Side-chain replacements in a minibinder against a DUF3841 protein

The target was the DUF3841 domain-containing protein from Eubacterium pyruvativorans.

Target sequence: MNERVTMWSSQTPEVLDIIRRDGVSTVKRAYIRKKYGETAWIFLEAYDFMNGALRRKVPQPEGAESPVWMFRDPSRASMDASSVLLELSVPADQMICFDLREWQKILGLSFLGSREETAAFQRKLKRFGIREVSDVFGSGFYPSLRREVINSWQNLFSDTAIYEEYIQGAAWCIRKEWIISVTEGGQTNE

Starting minibinder: MQKLTKIEKLFIKSLIRFFEKQIKEYGSEEAEKMKKKAEEMQANGIPDYDIFMEYVNIMDSRIEP

Co-folded model of the target and the binder:
């Protein structure tokens, strides 16, 4: 059975032009550095984790260097007046899904675990004289603690059901044939 | 009560700059509302995770050449 999932992704008009011209659009790591500036290293730490998770399910195409994001709830995808909203029919085997509320914690480089596990990790940080988990990533002096935080991120993919409004997806690309509809972000939207 | 982390403070700065650009280039009323909420969080020092969820959605929604 060829299962497909309807997802929404907000993109620039330039990305839509690339999809229409080339049949596909992917994300380069250099774009991430340009987009986020001084915060890029934070996103790259989190995105590199997601690349690993996505690669385990979906073979990474040549030229794809970072995930493309999509959402089950269109209100989560569209925020920018200049963007276009793409309604996509995505093969389920071409993407991985997760809870965006937990993903938000990973983007903050937080330890992801039970209340008890998180409290235990916080006590460990205190014993090392580390006030915030981000200091584990920036210095290079705490490779074991950094690995422990990253390992905790596997909990993003628990079997817990996710309410549709919180389902986010990652894929390597957007393909032209996945596009069901295009809505202009700068037009009168509801 | 939980205070903003260093990373969250950086995200707020980045988010404010993003919305300033959207206001300047497109006159976005939604960007004005979001900027105001981000500035309130910056001023009071207390995280608003609805705003951070929206930040994630905006930043993860876009690919640019």
């Amino acid at each position: 059975m060829n299962e497909r999932v309807t997802m929404w992704s907000s993109q620039t008009p330039e990305v839509l032009d690339i999809i229409r011209r080339d049949g596909v659009s992917t994300v380069k790591r250099a774009y991430i550095r340009k987009k986020y500036g001084e915060t890029a290293w934070i996103f790259l730490e989190a995105y590199d984790f997601m690349n690993g998770a996505l690669r385990r399910k979906v073979p990474q195409p040549e030229g794809a260097e970072s995930p493309v994001w999509m959402f089950r709830d269109p209100s989560r995808a569209s925020m920018d007046a200049s963007s276009v909203l793409l309604e996509l029919s995505v093969p389920a085997d071409q993407m991985i899904c997760f809870d965006l509320r937990e993903w938000q914690k990973i983007l903050g480089l937080s330890f992801l675990g039970s209340r008890e596990e998180t409290a235990a990790f916080q006590r460990k940080l205190k014993r090392f004289g580390i006030r915030e988990v981000s200091d584990v990533f920036g210095s290079g002096f705490y490779p074991s603690l950094r690995r422990e935080v990253i390992n905790s991120w596997q909990n993003l993919f628990s079997d817990t059901a996710i309410y549709e409004e919180y389902i986010q997806g990652a894929a390597w690309c957007i393909r032209k044939e996945w596009i069901i509809s295009v809505t202009e972000g700068g037009q009168t939207n509801e | 009560m939980q205070k903003l982390t260093k990373i969250e403070k950086l995200f707020i700065k980045s988010l404010i700059r993003f919305f300033e650009k959207q206001i300047k280039e497109y006159g976005s009323e939604e960007a004005e509302k979001m900027k105001k909420k981000a500035e309130e969080m910056q001023a009071n020092g207390i995280p608003d995770y609805d705003i951070f969820m929206e930040y994630v959605n905006i930043m993860d929604s876009r690919i640019e050449p």

All structures and binding outcomes described here were computed, and none was measured.

The first mutant was I7L+Y49N. Binder I7, in helix 1, lay against target I42, G108, L109 and S134, while Y49, in helix 3, grazed target Q104. The pair was predicted to diminish binding, so the starting design remained the running best. No reliable pose emerged to explain the loss.

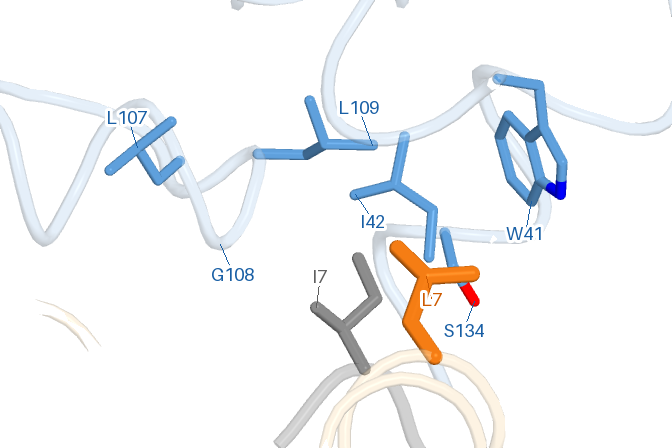
I7L beside target I42, G108, L109 and S134, with the old side chain gray, the new one orange and target residues blue. Only one of the repeated predictions is pictured each time, with dashes for its possible hydrogen bonds; the discussion ignores those that don't recur across predictions.

In S14G+Y55M, the helix 1 serine had brushed target T39 and the helix 3 tyrosine had rested on target F43. This mutant was predicted to be damaging. Its placement was uncertain, although glycine may have loosened the helix or methionine may have substituted poorly for an aromatic ring.

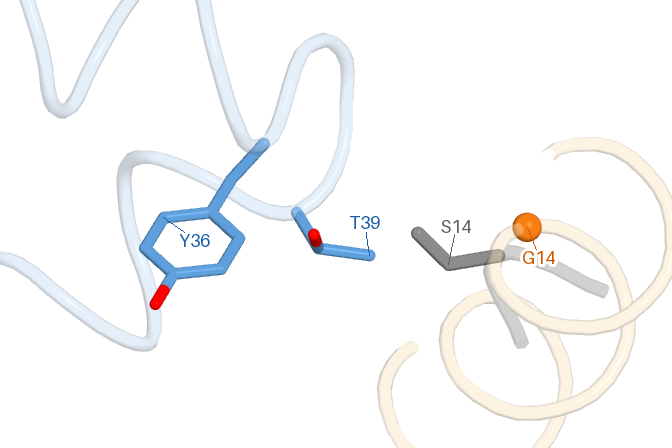
S14G near target Y36 and T39, with the mutant laid onto the earlier pose.

Q22M+D60E altered a helix 1 contact with target D80 and a helix 3 aspartate that hydrogen-bonded to target Y47, W103 and Q168 and touched W69. It was predicted to boost binding greatly and became the running best. Binder E60 kept the bonds to Y47 and W103, packed against target Y47, W69 and L107, and bonded through its backbone to target K35. Binder M22 only skimmed target D80 and S82, while binder L10 gained contacts around target I42. Glutamate's longer reach may suit this aromatic pocket, but neither replacement was tested alone.

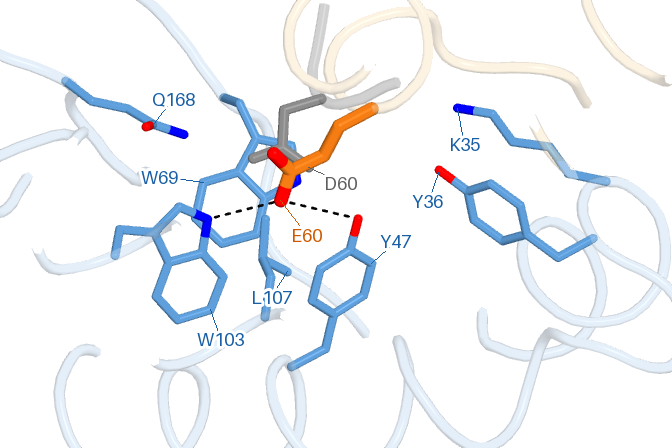
D60E among target K35, Y47, W69, W103, L107 and Q168.

E30V+E64V removed acids from helix 2, in slight contact with target D80, and from the C-terminal tail, against target K35. The combination was predicted to be advantageous and was carried forward. Binder V30 packed against D80, and V64 stayed on K35. Relief of repulsion between binder E30 and target D80 is a plausible contribution.

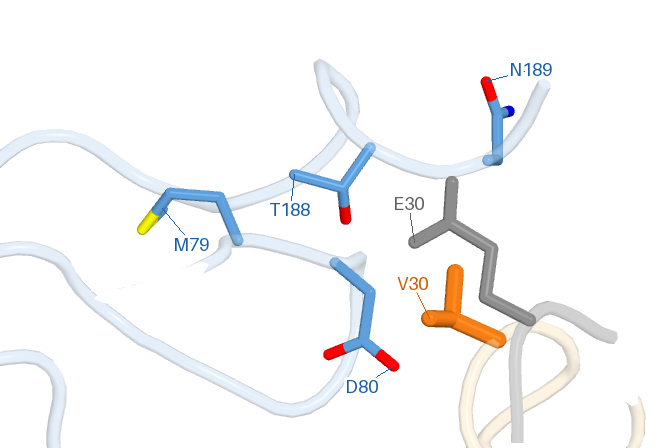
E30V near target M79 and D80.

Next came F11V+N57E. Binder F11, in helix 1, had covered target I42, F43, L107 and G108, and N57, in helix 3, had touched target F71 and hydrogen-bonded to Q104. The replacements were predicted to diminish binding sharply. Binder V11 reached only I42, and E57 traded its former partners for a salt bridge to target R76. That charge pair apparently could not offset the lost packing and hydrogen bonding.

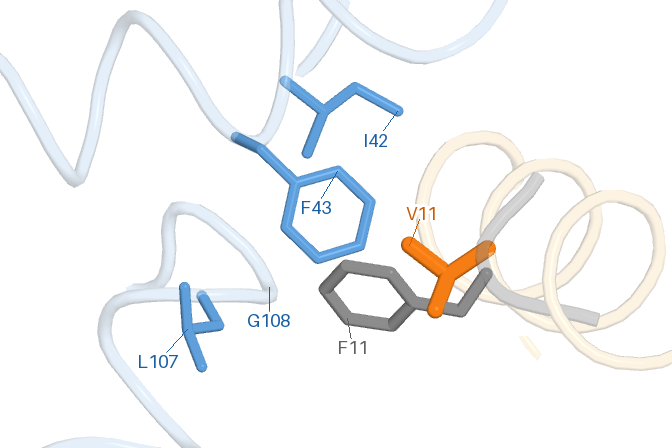
F11V against target I42, F43, L107 and G108.

S14D+S61K changed two binder serines. S14 by now hydrogen-bonded to target T39 and touched F43, while S61, in helix 3, met target F71 and made a backbone bond to Q11. The mutant was predicted to be severely damaging. Binder D14 had no stable partner, K61 extended to target S10, A77, S78 and M79, and the pose shifted. One or both sites may lack room for a larger, charged group.

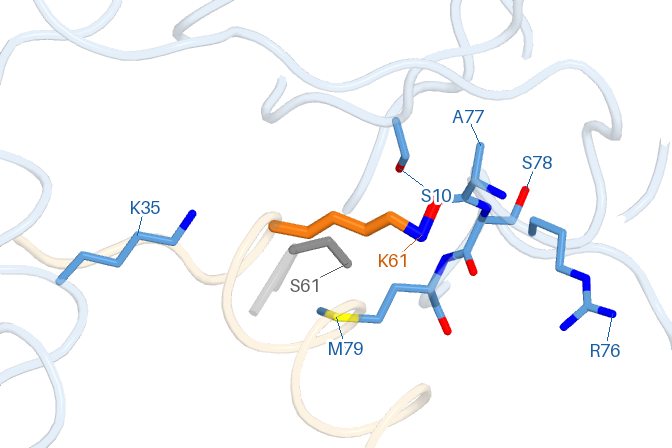
S61K near target S10, A77, S78 and M79, with the old binder laid onto the new pose.

S14Y+I58V replaced the same serine beside target T39 and F43, along with a helix 3 isoleucine lying on target S78. It was predicted to diminish binding greatly. Binder V58 retained S78, but Y14 turned to target Y36 and the backbone of K35, and binder R17 lost its bonds to the backbone of target K34 and K35. The bulky ring probably intruded on the arginine's site.

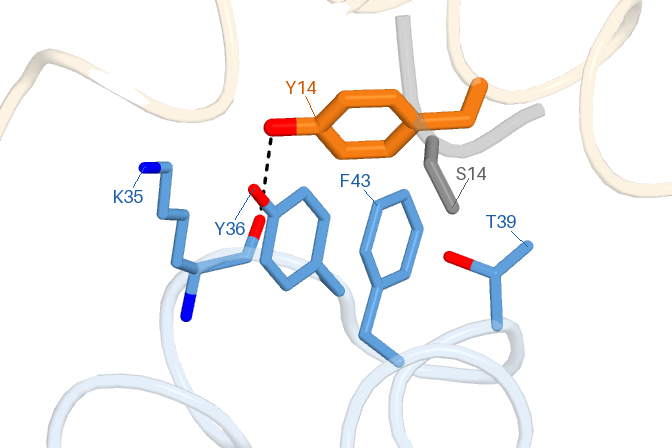
S14Y beside target K35, Y36, T39 and F43.

In F11H+S61G, the phenylalanine had occupied the hydrophobic patch around target I42, and the serine had contacted target Q11 and F71. The pair was predicted to be highly damaging. No dependable pose was obtained, so a poor match between polar histidine and that patch, or added flexibility from glycine, remained conjecture.

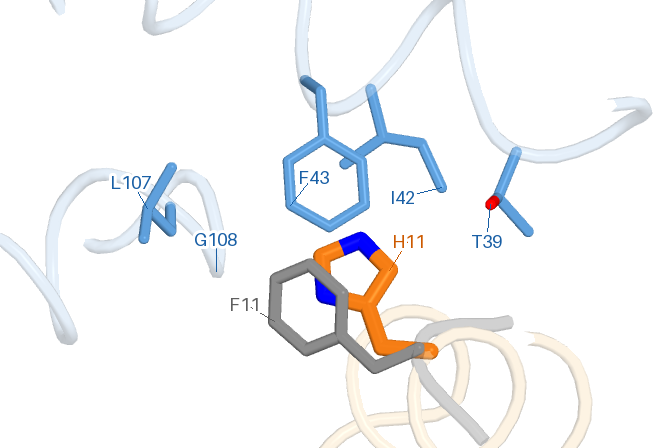
F11H near target I42, F43, L107 and G108.

I63Y+V64W enlarged neighbouring tail residues. Binder I63 had nestled among target Q11, V15, V27, Y31 and V68, with V64 on target K35. This change was predicted to diminish binding substantially. Binder Y63 gained hydrogen bonds to target T12 and T26 but lost V68, and W64 moved to target T12 and Y31. The rings may have been too large to preserve the tail's seating.

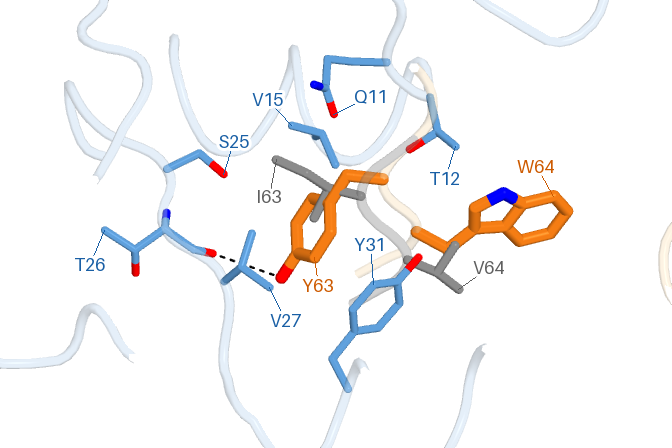
I63Y+V64W among target Q11, T12, V15, T26, V27 and Y31.

F11V+R62D altered the binder's ring on the target I42 patch and a tail arginine that hydrogen-bonded to target S10 and lay along Q11 and T12. The mutant was predicted to be very damaging. Binder V11 held I42 and F43 but not L107 or G108, and D62 made only backbone bonds, to target Y31 and K35. Both side chains were probably too short to reach all their former partners.

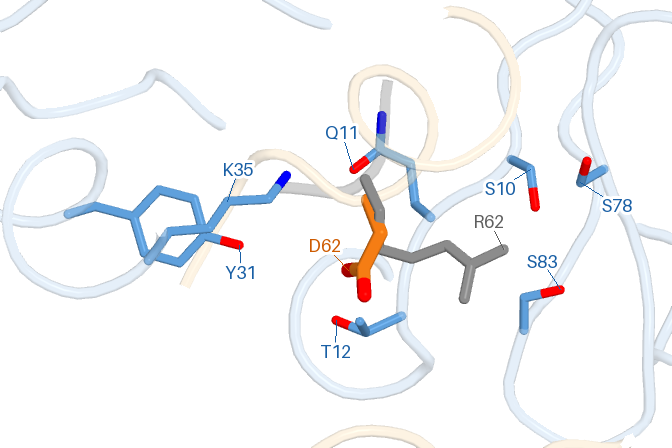
R62D near target S10, Q11, T12, Y31 and K35.

F52Y+I63T combined a helix 3 position that scarcely met target Q104 with the tail isoleucine held by target V15, V27, Y31 and V68. It was predicted to diminish binding markedly. The binder could not be placed with confidence, but small, polar threonine would be expected to fill that hydrophobic pocket poorly.

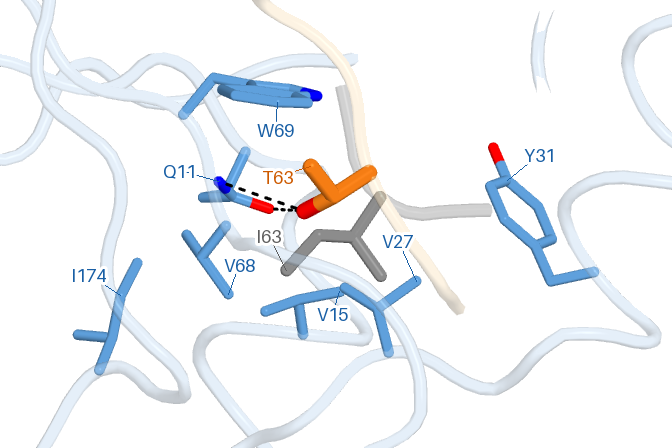
I63T among target Q11, V15, V27, Y31 and V68.

R17Y+R62W exchanged two binder arginines for aromatics. R17, in helix 1, had bonded to the backbone of target K34 and K35, and R62 had engaged target S10, Q11 and T12. The exchange was predicted to be damaging. Binder Y17 lay against target K35, Y36 and G37 without those bonds, while W62 kept a bond to S10 and touched target S83. Aromatic packing seemingly did not repay the lost bonds to the target backbone.

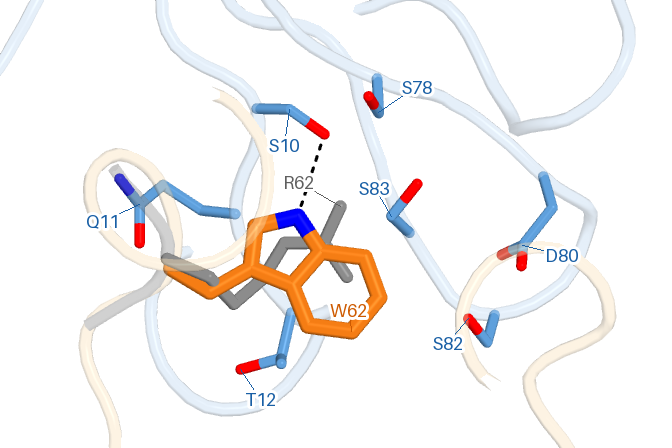
R62W beside target S10, Q11, T12 and S83.

T5I+S28T involved two binder loop residues, T5 resting on target E132 and S28 hydrogen-bonding to target D80. The replacements were predicted to diminish binding strongly. Without a trustworthy pose, the contacts offered no explanation.

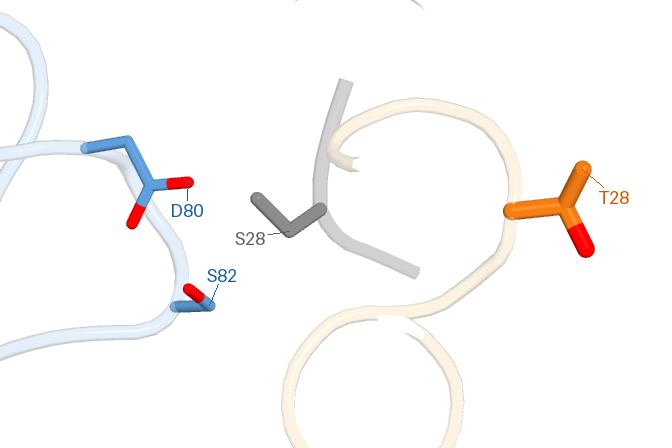
S28T near target D80 and S82, with the mutant laid onto the earlier pose.

In N57F+R62W, the asparagine had contacted target F71 and Q104, and the arginine target S10 through T12. This mutant was predicted to be severely damaging. Binder F57 packed against target L100, Q104 and Q168, and W62 against target T12 and S83, but neither side chain formed a hydrogen bond. Binder K6 and I7 also lost target E132 and I42, respectively, suggesting that the added bulk disturbed helix 1 from a distance.

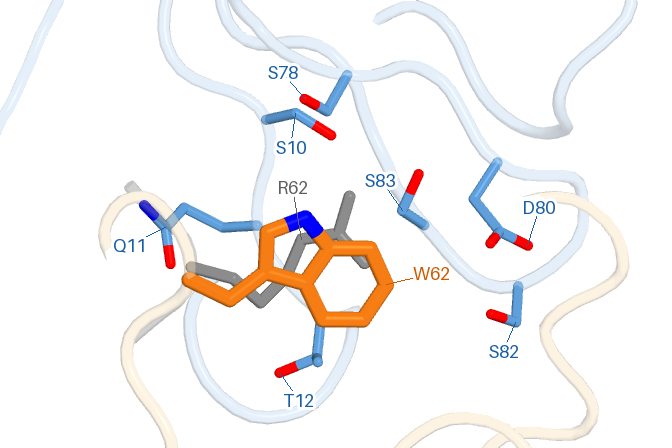
R62W near target S10, T12, D80 and S83.

T5A+K6R changed the entry to helix 1, where both binder residues touched target E132 and K6 formed a salt bridge with target D135. The pair was predicted to diminish binding greatly. Binder A5 made no lasting contact, and R6 paired with E132 instead, close to target R131. Repulsion from R131 and loss of the D135 bridge may both have contributed.

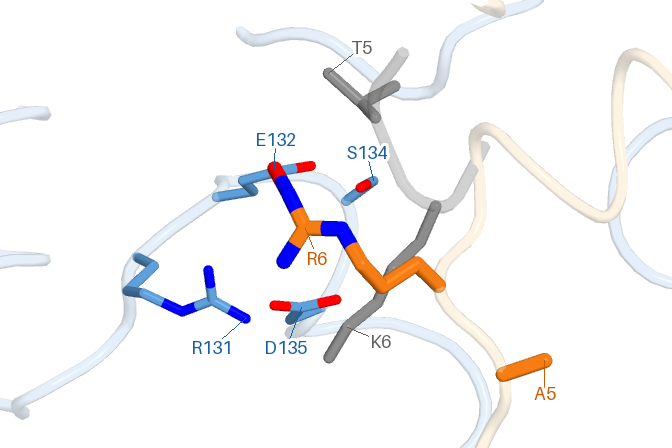
T5A+K6R beside target R131, E132, S134 and D135.

K33N+V64L replaced a helix 2 lysine with no persistent target contact and the tail valine on target K35. It was predicted to be highly damaging. Binder N33 remained off the interface, while L64 moved to target E14, V15 and Y31. As with tryptophan, a larger hydrophobic residue may have redirected the tail, although an effect of asparagine on helix 2 could not be excluded.

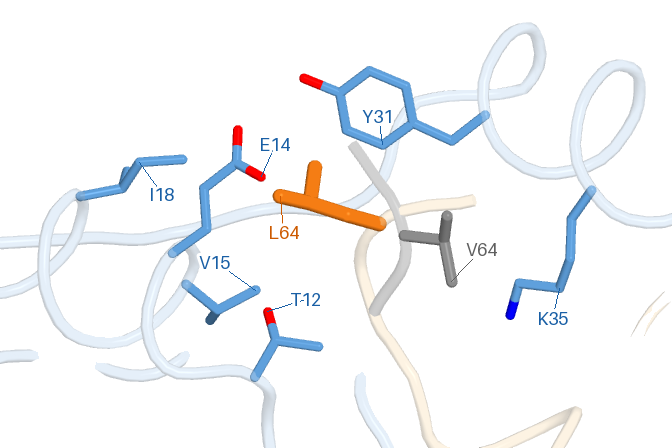
V64L among target E14, V15, Y31 and K35.

In V30Q+I58K, the valine had leaned on target D80 and the isoleucine on target S78. The mutant was predicted to boost binding and became the running best. Binder Q30 kept D80 and hydrogen-bonded to the backbone of target A81. Binder K58 bonded to the backbone of target S75 and S78 while lying along R76, S78 and M79. Long side chains with donor groups probably suit this stretch of accessible backbone, though their separate effects were unresolved.

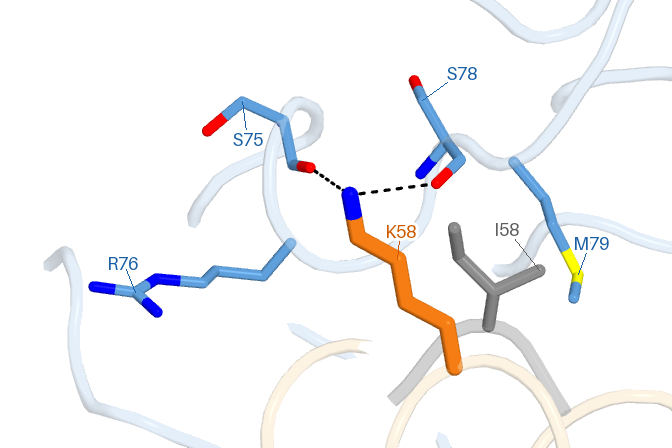
I58K beside target S75, R76, S78 and M79.

The best design overall carried Q22M+E30Q+I58K+D60E+E64V, which together were predicted to boost binding greatly over the start, with a confidently modelled interface.

Final minibinder: MQKLTKIEKLFIKSLIRFFEKMIKEYGSEQAEKMKKKAEEMQANGIPDYDIFMEYVNKMESRIVP

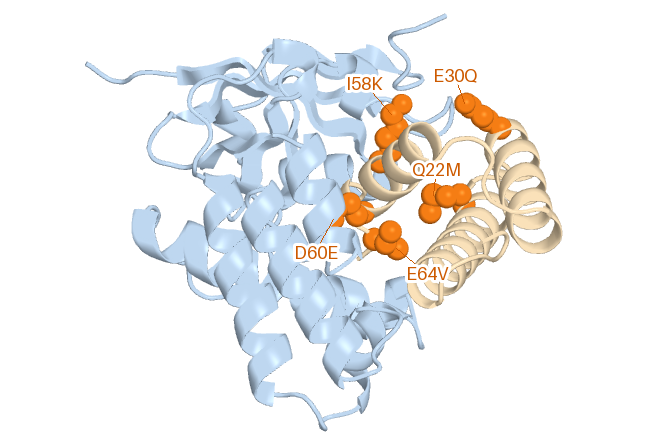
The whole final complex, with the target pale blue, the binder pale orange and side chains that differ from the start as orange spheres.

Because replacements came in pairs, preferences at single positions are inferences. The predictions favored hydrophobic anchors on the binder: phenylalanine at 11, supported by I7 and L10, on the patch around target I42, and isoleucine at 63 in the pocket of target V15, V27, Y31 and V68. They also favored glutamate at binder 60, hydrogen-bonded to target Y47 and W103. Around these anchors, long hydrogen-bond donors at binder R17, Q30, K58 and R62 engaged the target backbone, and binder K6 paired with target D135. Compact residues fared best at binder S14, S61 and V64, and T5 and S28 were best left unchanged.

The predictions argued against smaller or more polar residues at binder 11 and 63, glycine or larger groups at 14 and 61, and hydrophobic residues larger than valine at 64. They also disfavored aromatics at 17, 57 and 62, acids at 30, 57 and 62, and arginine at 6, next to the target's own R131.